# A nanobody against the strands and helix of PurS

A tyrosine near the C-terminus of the target offered both its backbone and its ring to the CDR3 loop of a nanobody. The target was phosphoribosylformylglycinamidine synthase subunit PurS, from Bacteria candidate phyla. All structures and changes in binding described here were computed, not measured.

Target sequence: MFKVKIYISLKEGVADPQGITIKNALDSLGYSGVERVRYGKYLQVYLKNSDKKKLQKKIDDMCKKILVNPVIESYEYEIEEVK

Starting nanobody: QVQLQESGGGTVQPGGSLKLSCSAAPELTLSDYAMGWFRQAPGQEREFVAGIRLIGGKTYYADSVKGRFTISRDNAMNAVYLQMNSVKAEDTAVYYCAASKAWFKSDKDYVVDYWGQGTQVTVSS

Computed backbone of the complex, before any changes:
Amino acid sequence: MFKVKIYISLKEGVADPQGITIKNALDSLGYSGVERVRYGKYLQVYLKNSDKKKLQKKIDDMCKKILVNPVIESYEYEIEEVK
Amino acid sequence: QVQLQESGGGTVQPGGSLKLSCSAAPELTLSDYAMGWFRQAPGQEREFVAGIRLIGGKTYYADSVKGRFTISRDNAMNAVYLQMNSVKAEDTAVYYCAASKAWFKSDKDYVVDYWGQGTQVTVSS
Repeated sequence: MFKVKIYISLKEGVADPQGITIKNALDSLGYSGVERVRYGKYLQVYLKNSDKKKLQKKIDDMCKKILVNPVIESYEYEIEEVK
Repeated sequence: QVQLQESGGGTVQPGGSLKLSCSAAPELTLSDYAMGWFRQAPGQEREFVAGIRLIGGKTYYADSVKGRFTISRDNAMNAVYLQMNSVKAEDTAVYYCAASKAWFKSDKDYVVDYWGQGTQVTVSS
């Protein structure tokens, strides 16, 4: 079985309303030195064993079609074999 | 069609330094990829050298190059670099830049989306 850790973030230059809201809250609570907060998504997808090339193609397809908005988000993933 | 191109290869003496660069065609934005450097010596399998994650910018190195090589990226220049210090004869190889959305912790299991053309590094006295 493969555990796929998918890290999703907004592209450079894309507005991040959730990150801005969190930064404003941190500023209001008196935390100094917070320059920027970036909000993102983290997914763990468990897949049955297959050829690693086929697995990569499936994960990329899932990301492009459903998990990630490719216009405003970037993604990367780490594949780990688990028992 | 060339998507990634390495430069900066050449001959260097043992203990010396060399900086490799990797640039991309305009349609390929490197800030959207995890980036890596691989190398292949004659008669050997291509092996992982260094990687830099997309998110958080964490760097990873093969044990054979830890403390000697540094990977970095410059998103404004759309480029990735490999600083090679304290080079050894065993570092002689063709060095390849790679861009990928997928990252495996094991060295040979990387599934790379784009490979560069390769640049020769030769360590000789």

Numbering is sequential along each chain and follows no antibody scheme. The tyrosine, target Y77, lay in a strand running from S74 to I79, between the acidic E76 and E78. The nanobody's CDR2 and CDR3 made backbone hydrogen bonds along this strand, and CDR3 also reached the target helix bearing K52 and Q56. Each round modified the best design so far and was compared with it.

## CDR2 and CDR3 along the strand

In round 1, the CDR2 substitution I55V left predicted affinity about the same and was not kept. Isoleucine had rested against target Y7, I8 and S9, whereas the shorter valine touched Y7 and E76. Both made a backbone hydrogen bond to E76.

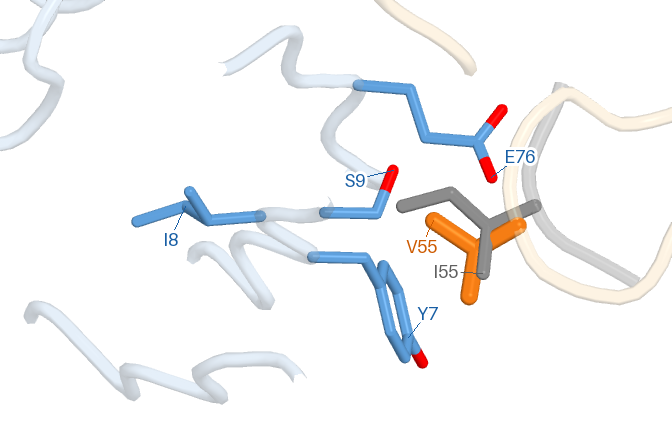
I55V beside target Y7, I8, S9 and E76, with the old side chain gray, the new one orange and target residues blue. In every panel, a dashed line is a polar contact in that particular model; only those that persist from model to model count as bonds in the text.

Round 2 combined K101R and A102L in CDR3 and was predicted to strengthen binding greatly. Arginine retained the lysine's contact with target Y75 and backbone pairing with Y77, and also packed against Y77. Leucine extended the alanine's contacts from Q56 and Y77 to E78 and I79, plausibly filling space between helix and strand. Nearby, binder Y110 settled against K52 and Q56, while F104 lost its contacts and W103 lost a backbone bond to I79. This round alone could not divide the credit, and both substitutions were carried forward.

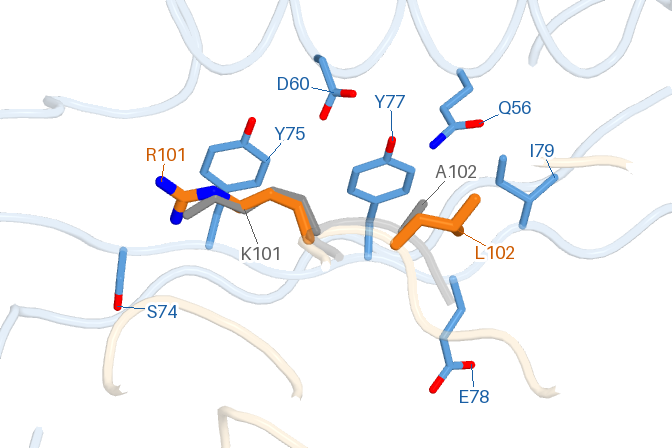
K101R and A102L with target Q56, Y75, Y77, E78 and I79.

## CDR1 and the middle of CDR3

Predicted affinity fell in round 3 with D32L in CDR1, which was discarded. Aspartate had formed a salt bridge with target K11 and touched S74. Leucine still lay against K11 but could not pair with its charge, the likely cost.

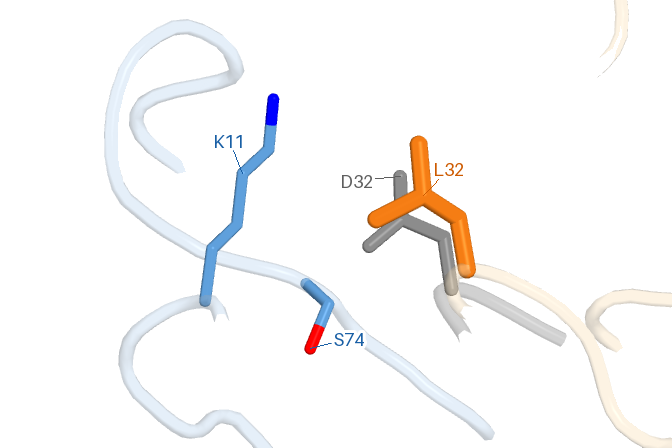
D32L beside target K11 and S74.

Round 4 introduced L102P, which was expected to reduce affinity sharply and was rejected. The complex could not be modelled reliably, so the new contacts were unknown. Proline lacks leucine's reach and may also have distorted the backbone between binder residues 101 and 103, both of which paired with target Y77.

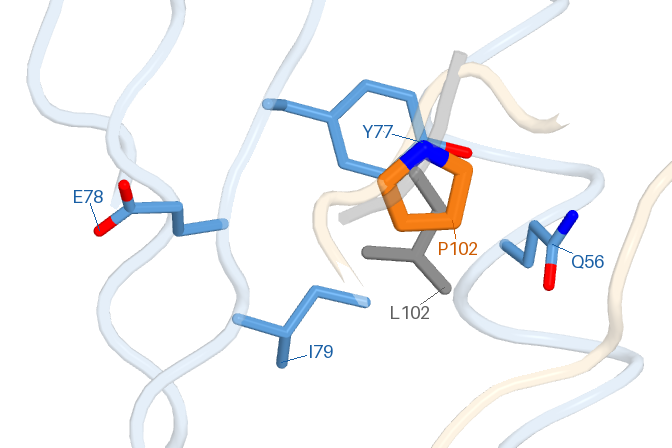
L102P with target Q56, Y77, E78 and I79.

With K105S in round 5, predicted affinity rose, and the substitution was retained. This CDR3 lysine had bridged to target E78 in the starting design, but by now it had no stable target contact, and serine made none either. Binder L54 gained a contact with S74, and V111 lost one with K53. These shifts did not clearly explain the gain.

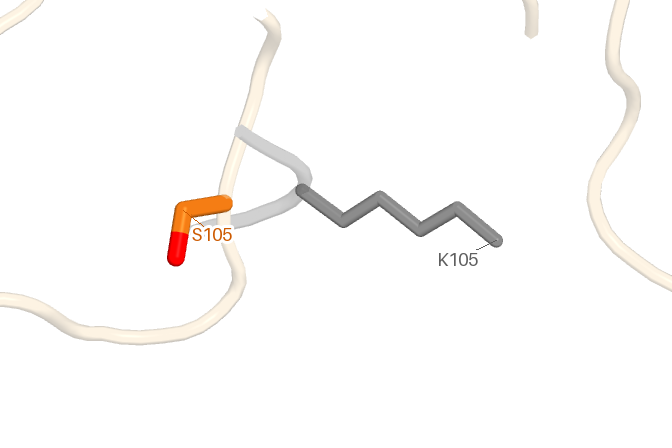
K105S, with no target residue near enough to be drawn.

## Around the glutamates and the helix

Round 6 paired R53H in CDR2 with W103L in CDR3 and was predicted to weaken binding, so neither was kept. Arginine had formed a salt bridge with target E78, whereas histidine only grazed E76. Leucine preserved the tryptophan's backbone bond to Y77 and added packing against E76 and E78. The lost charge pair was a plausible cause, although the substitutions were not tested separately.

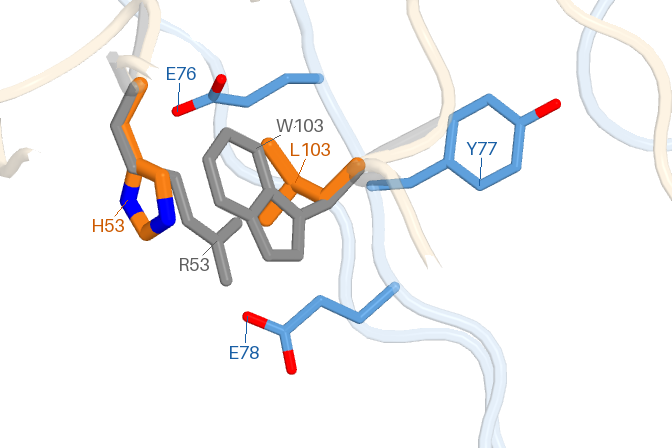
R53H and W103L with target E76, Y77 and E78.

Y110F, in round 7, made little difference to predicted affinity, and tyrosine stayed. Either ring at this CDR3 position lay against target K52, Q56 and I79, suggesting that the hydroxyl contributed little.

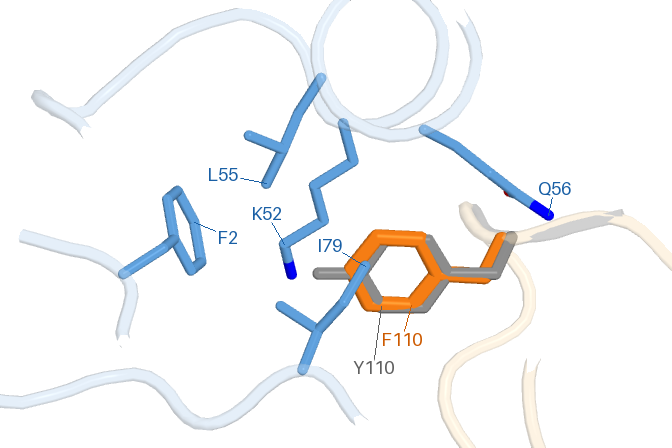
Y110F among target F2, K52, L55, Q56 and I79.

Round 8 placed A34P in CDR1 and was expected to enhance affinity. Alanine had scarcely reached target E76, whereas the proline ring packed against it. Binder D32 also gained packing with K11, and R101 gained a hydrogen bond to the backbone of Y75. Proline may have helped both by adding surface and by stiffening the loop, and it joined the best design so far.

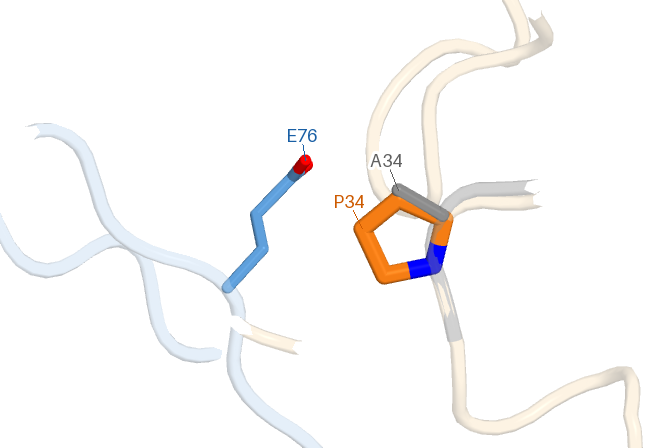
A34P beside target E76.

In round 9, D32Y and R53D together lowered predicted affinity steeply and were dropped. Tyrosine touched target K11 without the former salt bridge. R53, which by then bridged both E76 and E78, gave way to a negative charge close to E76. Lost attraction and added repulsion probably outweighed the new contacts made by binder I55 and W103, though each substitution's share was unknown.

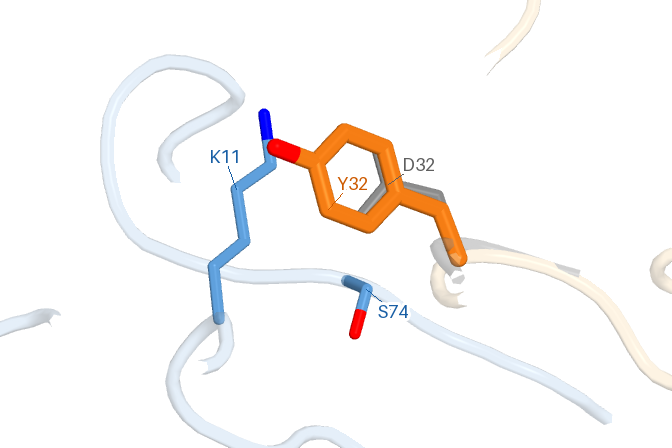
D32Y beside target K11 and S74.

## Between helix and strand

Round 10 tested the reversion L102A alone, and predicted affinity decreased greatly. Leucine had contacted target Q56, Y77, E78 and I79, while alanine reached only Y77. With R101 still present, this isolated the leucine side chain as a major contributor, probably through the surface it buried. Leucine was retained.

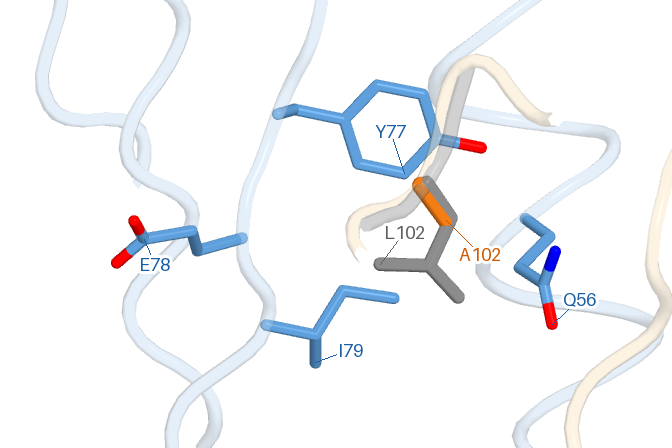
L102A with target Q56, Y77, E78 and I79.

Round 11 combined L102A with D107N, also in CDR3, and was predicted to weaken binding severely. Alanine again touched only target Y77, and neutral asparagine lost the aspartate's salt bridge to K52. Binder Y110 lost its packing with K52 but gained a hydrogen bond to the I79 backbone. Because L102A alone had been so costly, the effect of D107N was unresolved. Neither was kept.

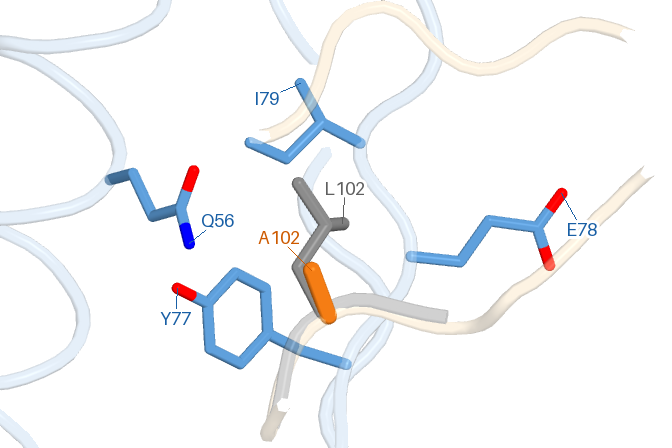
L102A, made alongside D107N, with target Q56, Y77, E78 and I79.

For I55S with L102H in round 12, predicted affinity fell by a large margin, and the pair was rejected. Serine kept the backbone bond to target E76 but gave up packing against Y7, I8 and S9. Histidine reached Y77, E78 and I79 but no longer Q56. A flat, polar ring may have fitted poorly in leucine's place, although the losses at position 55 could also have contributed.

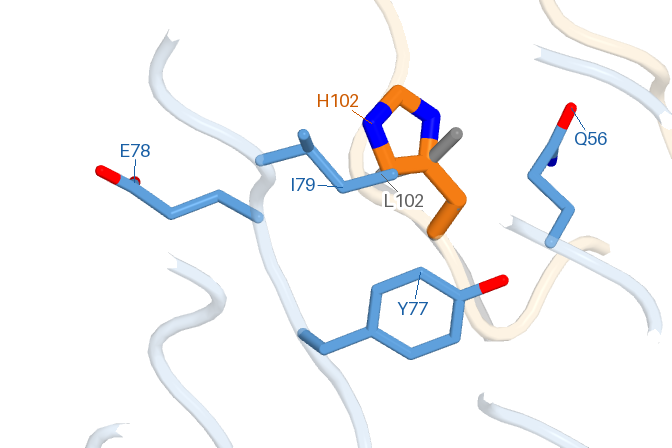
L102H with target Q56, Y77, E78 and I79.

## The flanks of the site

Round 13 introduced I55W, with essentially no change in predicted affinity. Tryptophan kept the isoleucine's contacts and extended to target G40 and K41, but neighbouring binder L54 lost its packing against S74 and Y75. Gains and losses may have cancelled, and isoleucine stayed.

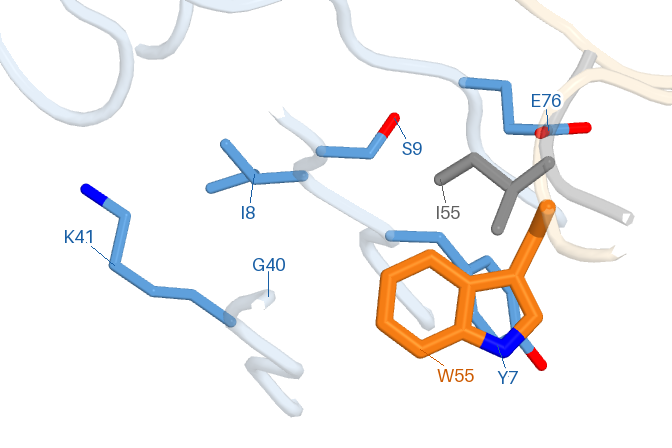
I55W with target Y7, I8, S9, G40, K41 and E76.

Y110R, in round 14, was expected to reduce affinity and was not adopted. Arginine made a hydrogen bond to the backbone of target I79 but lost the ring's packing against K52, Q56 and I79. Since phenylalanine had been tolerated, this position appeared to depend on aromatic packing.

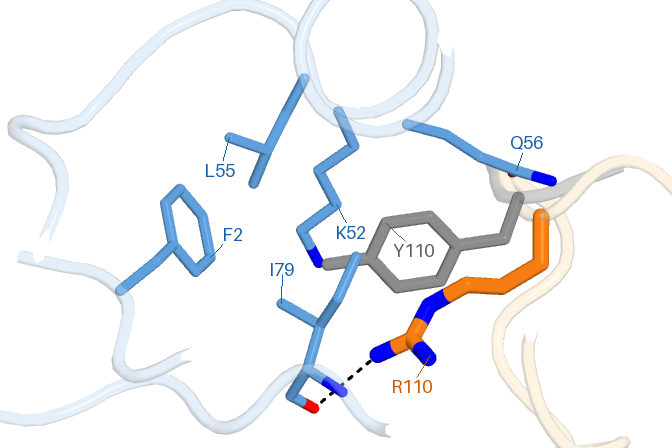
Y110R among target F2, K52, L55, Q56 and I79.

## Contacts near target Y75 and K52

Round 15 combined R101K and D109G in CDR3, and predicted affinity held roughly level. Lysine reproduced the arginine's contacts with target Y75 and Y77, which supported leucine as the main source of the gain in round 2. Glycine lost the salt bridge to K52 and only brushed K52 and K53. That bridge seemed dispensable, perhaps because binder D107 also paired with K52. Neither substitution was carried forward.

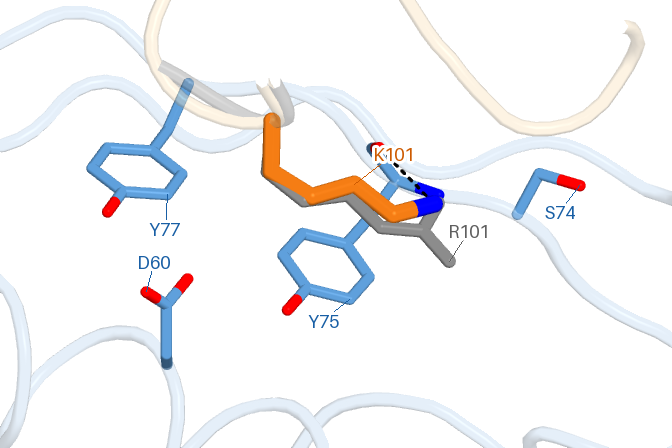
R101K with target D60, S74, Y75 and Y77.

In round 16, R101L was predicted to leave binding about as strong, and arginine stayed. Leucine lost the hydrogen bond to the backbone of target Y75 but kept the packing against both tyrosines and the backbone pairing with Y77. A positive charge therefore seemed unnecessary here.

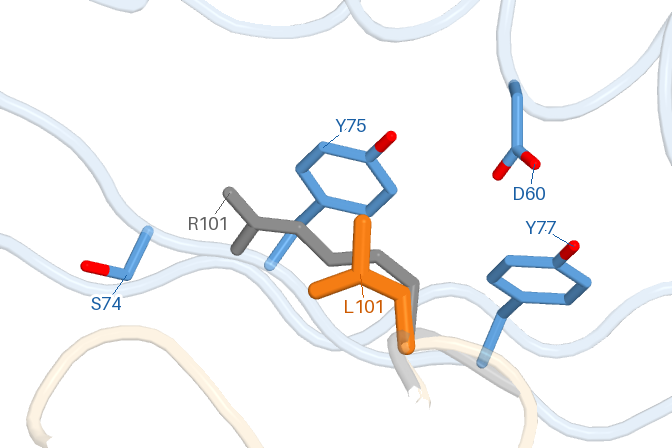
R101L with target D60, S74, Y75 and Y77.

Round 17 joined P34R with Y110H, and predicted affinity decreased sharply. No dependable model of the complex emerged, so contacts could not explain the result. A long arginine may have crowded the space where proline met target E76, and histidine may have been too small or polar to replace tyrosine against K52, Q56 and I79. Both were discarded.

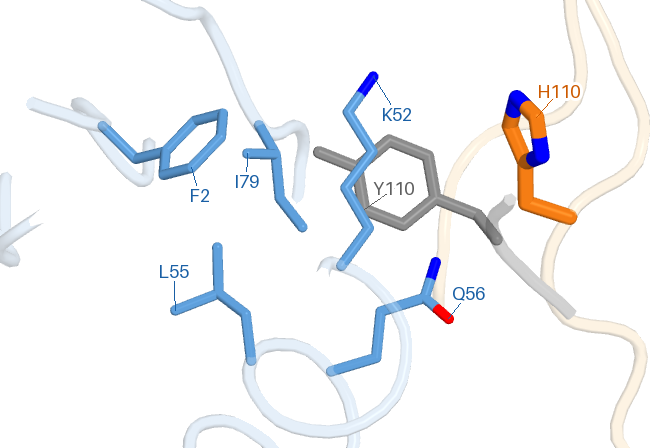
Y110H among target F2, K52, L55, Q56 and I79.

Round 18 tested V111L in CDR3, which left predicted affinity much as it was and was not kept. Both residues leaned on target K53 and made a backbone hydrogen bond to Q56, so the extra carbon apparently added little.

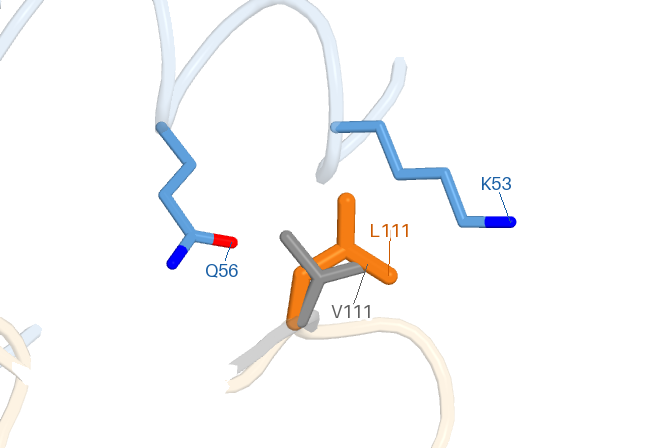
V111L beside target K53 and Q56.

## The interface as a whole

The best design overall was the one reached in round 8. It carried A34P, K101R, A102L and K105S and was predicted to bind far more strongly than the starting nanobody, with a confidently modelled interface.

Final nanobody: QVQLQESGGGTVQPGGSLKLSCSAAPELTLSDYPMGWFRQAPGQEREFVAGIRLIGGKTYYADSVKGRFTISRDNAMNAVYLQMNSVKAEDTAVYYCAASRLWFSSDKDYVVDYWGQGTQVTVSS

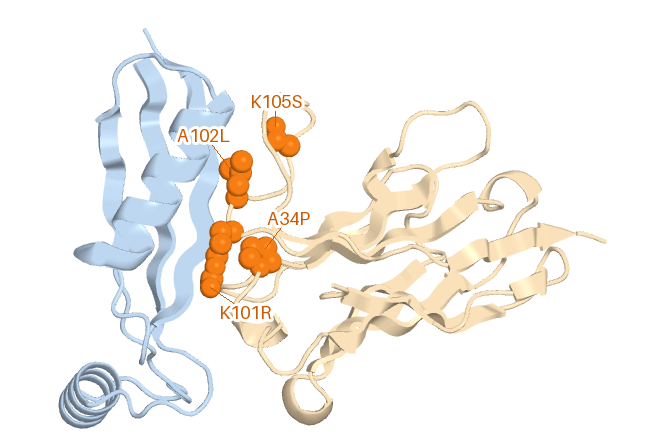
The final complex, with the target pale blue, the nanobody pale orange and side chains that differ from the start as orange spheres.

The predictions favored a binder that hydrogen bonded along the target strand through the backbones of residues 54, 55, 101 and 103. The clearest side-chain preference was for leucine at binder position 102, between target Q56 and the strand. They also favored an aromatic ring at 110 against the helix, proline at 34 against E76 and, for unclear reasons, serine over lysine at 105. Complementary charge appeared to matter at binder D32, facing K11, and probably at R53, facing E76 and E78, although R53 was never changed alone.

Binder positions 55, 101 and 111 tolerated other side chains that preserved packing, and added bulk at 55 or 111 brought no predicted gain. The predictions argued against alanine, proline and possibly histidine at 102, against replacing the ring at 110 with arginine, against removing the charge at 32, and against placing an acid opposite the target's glutamates.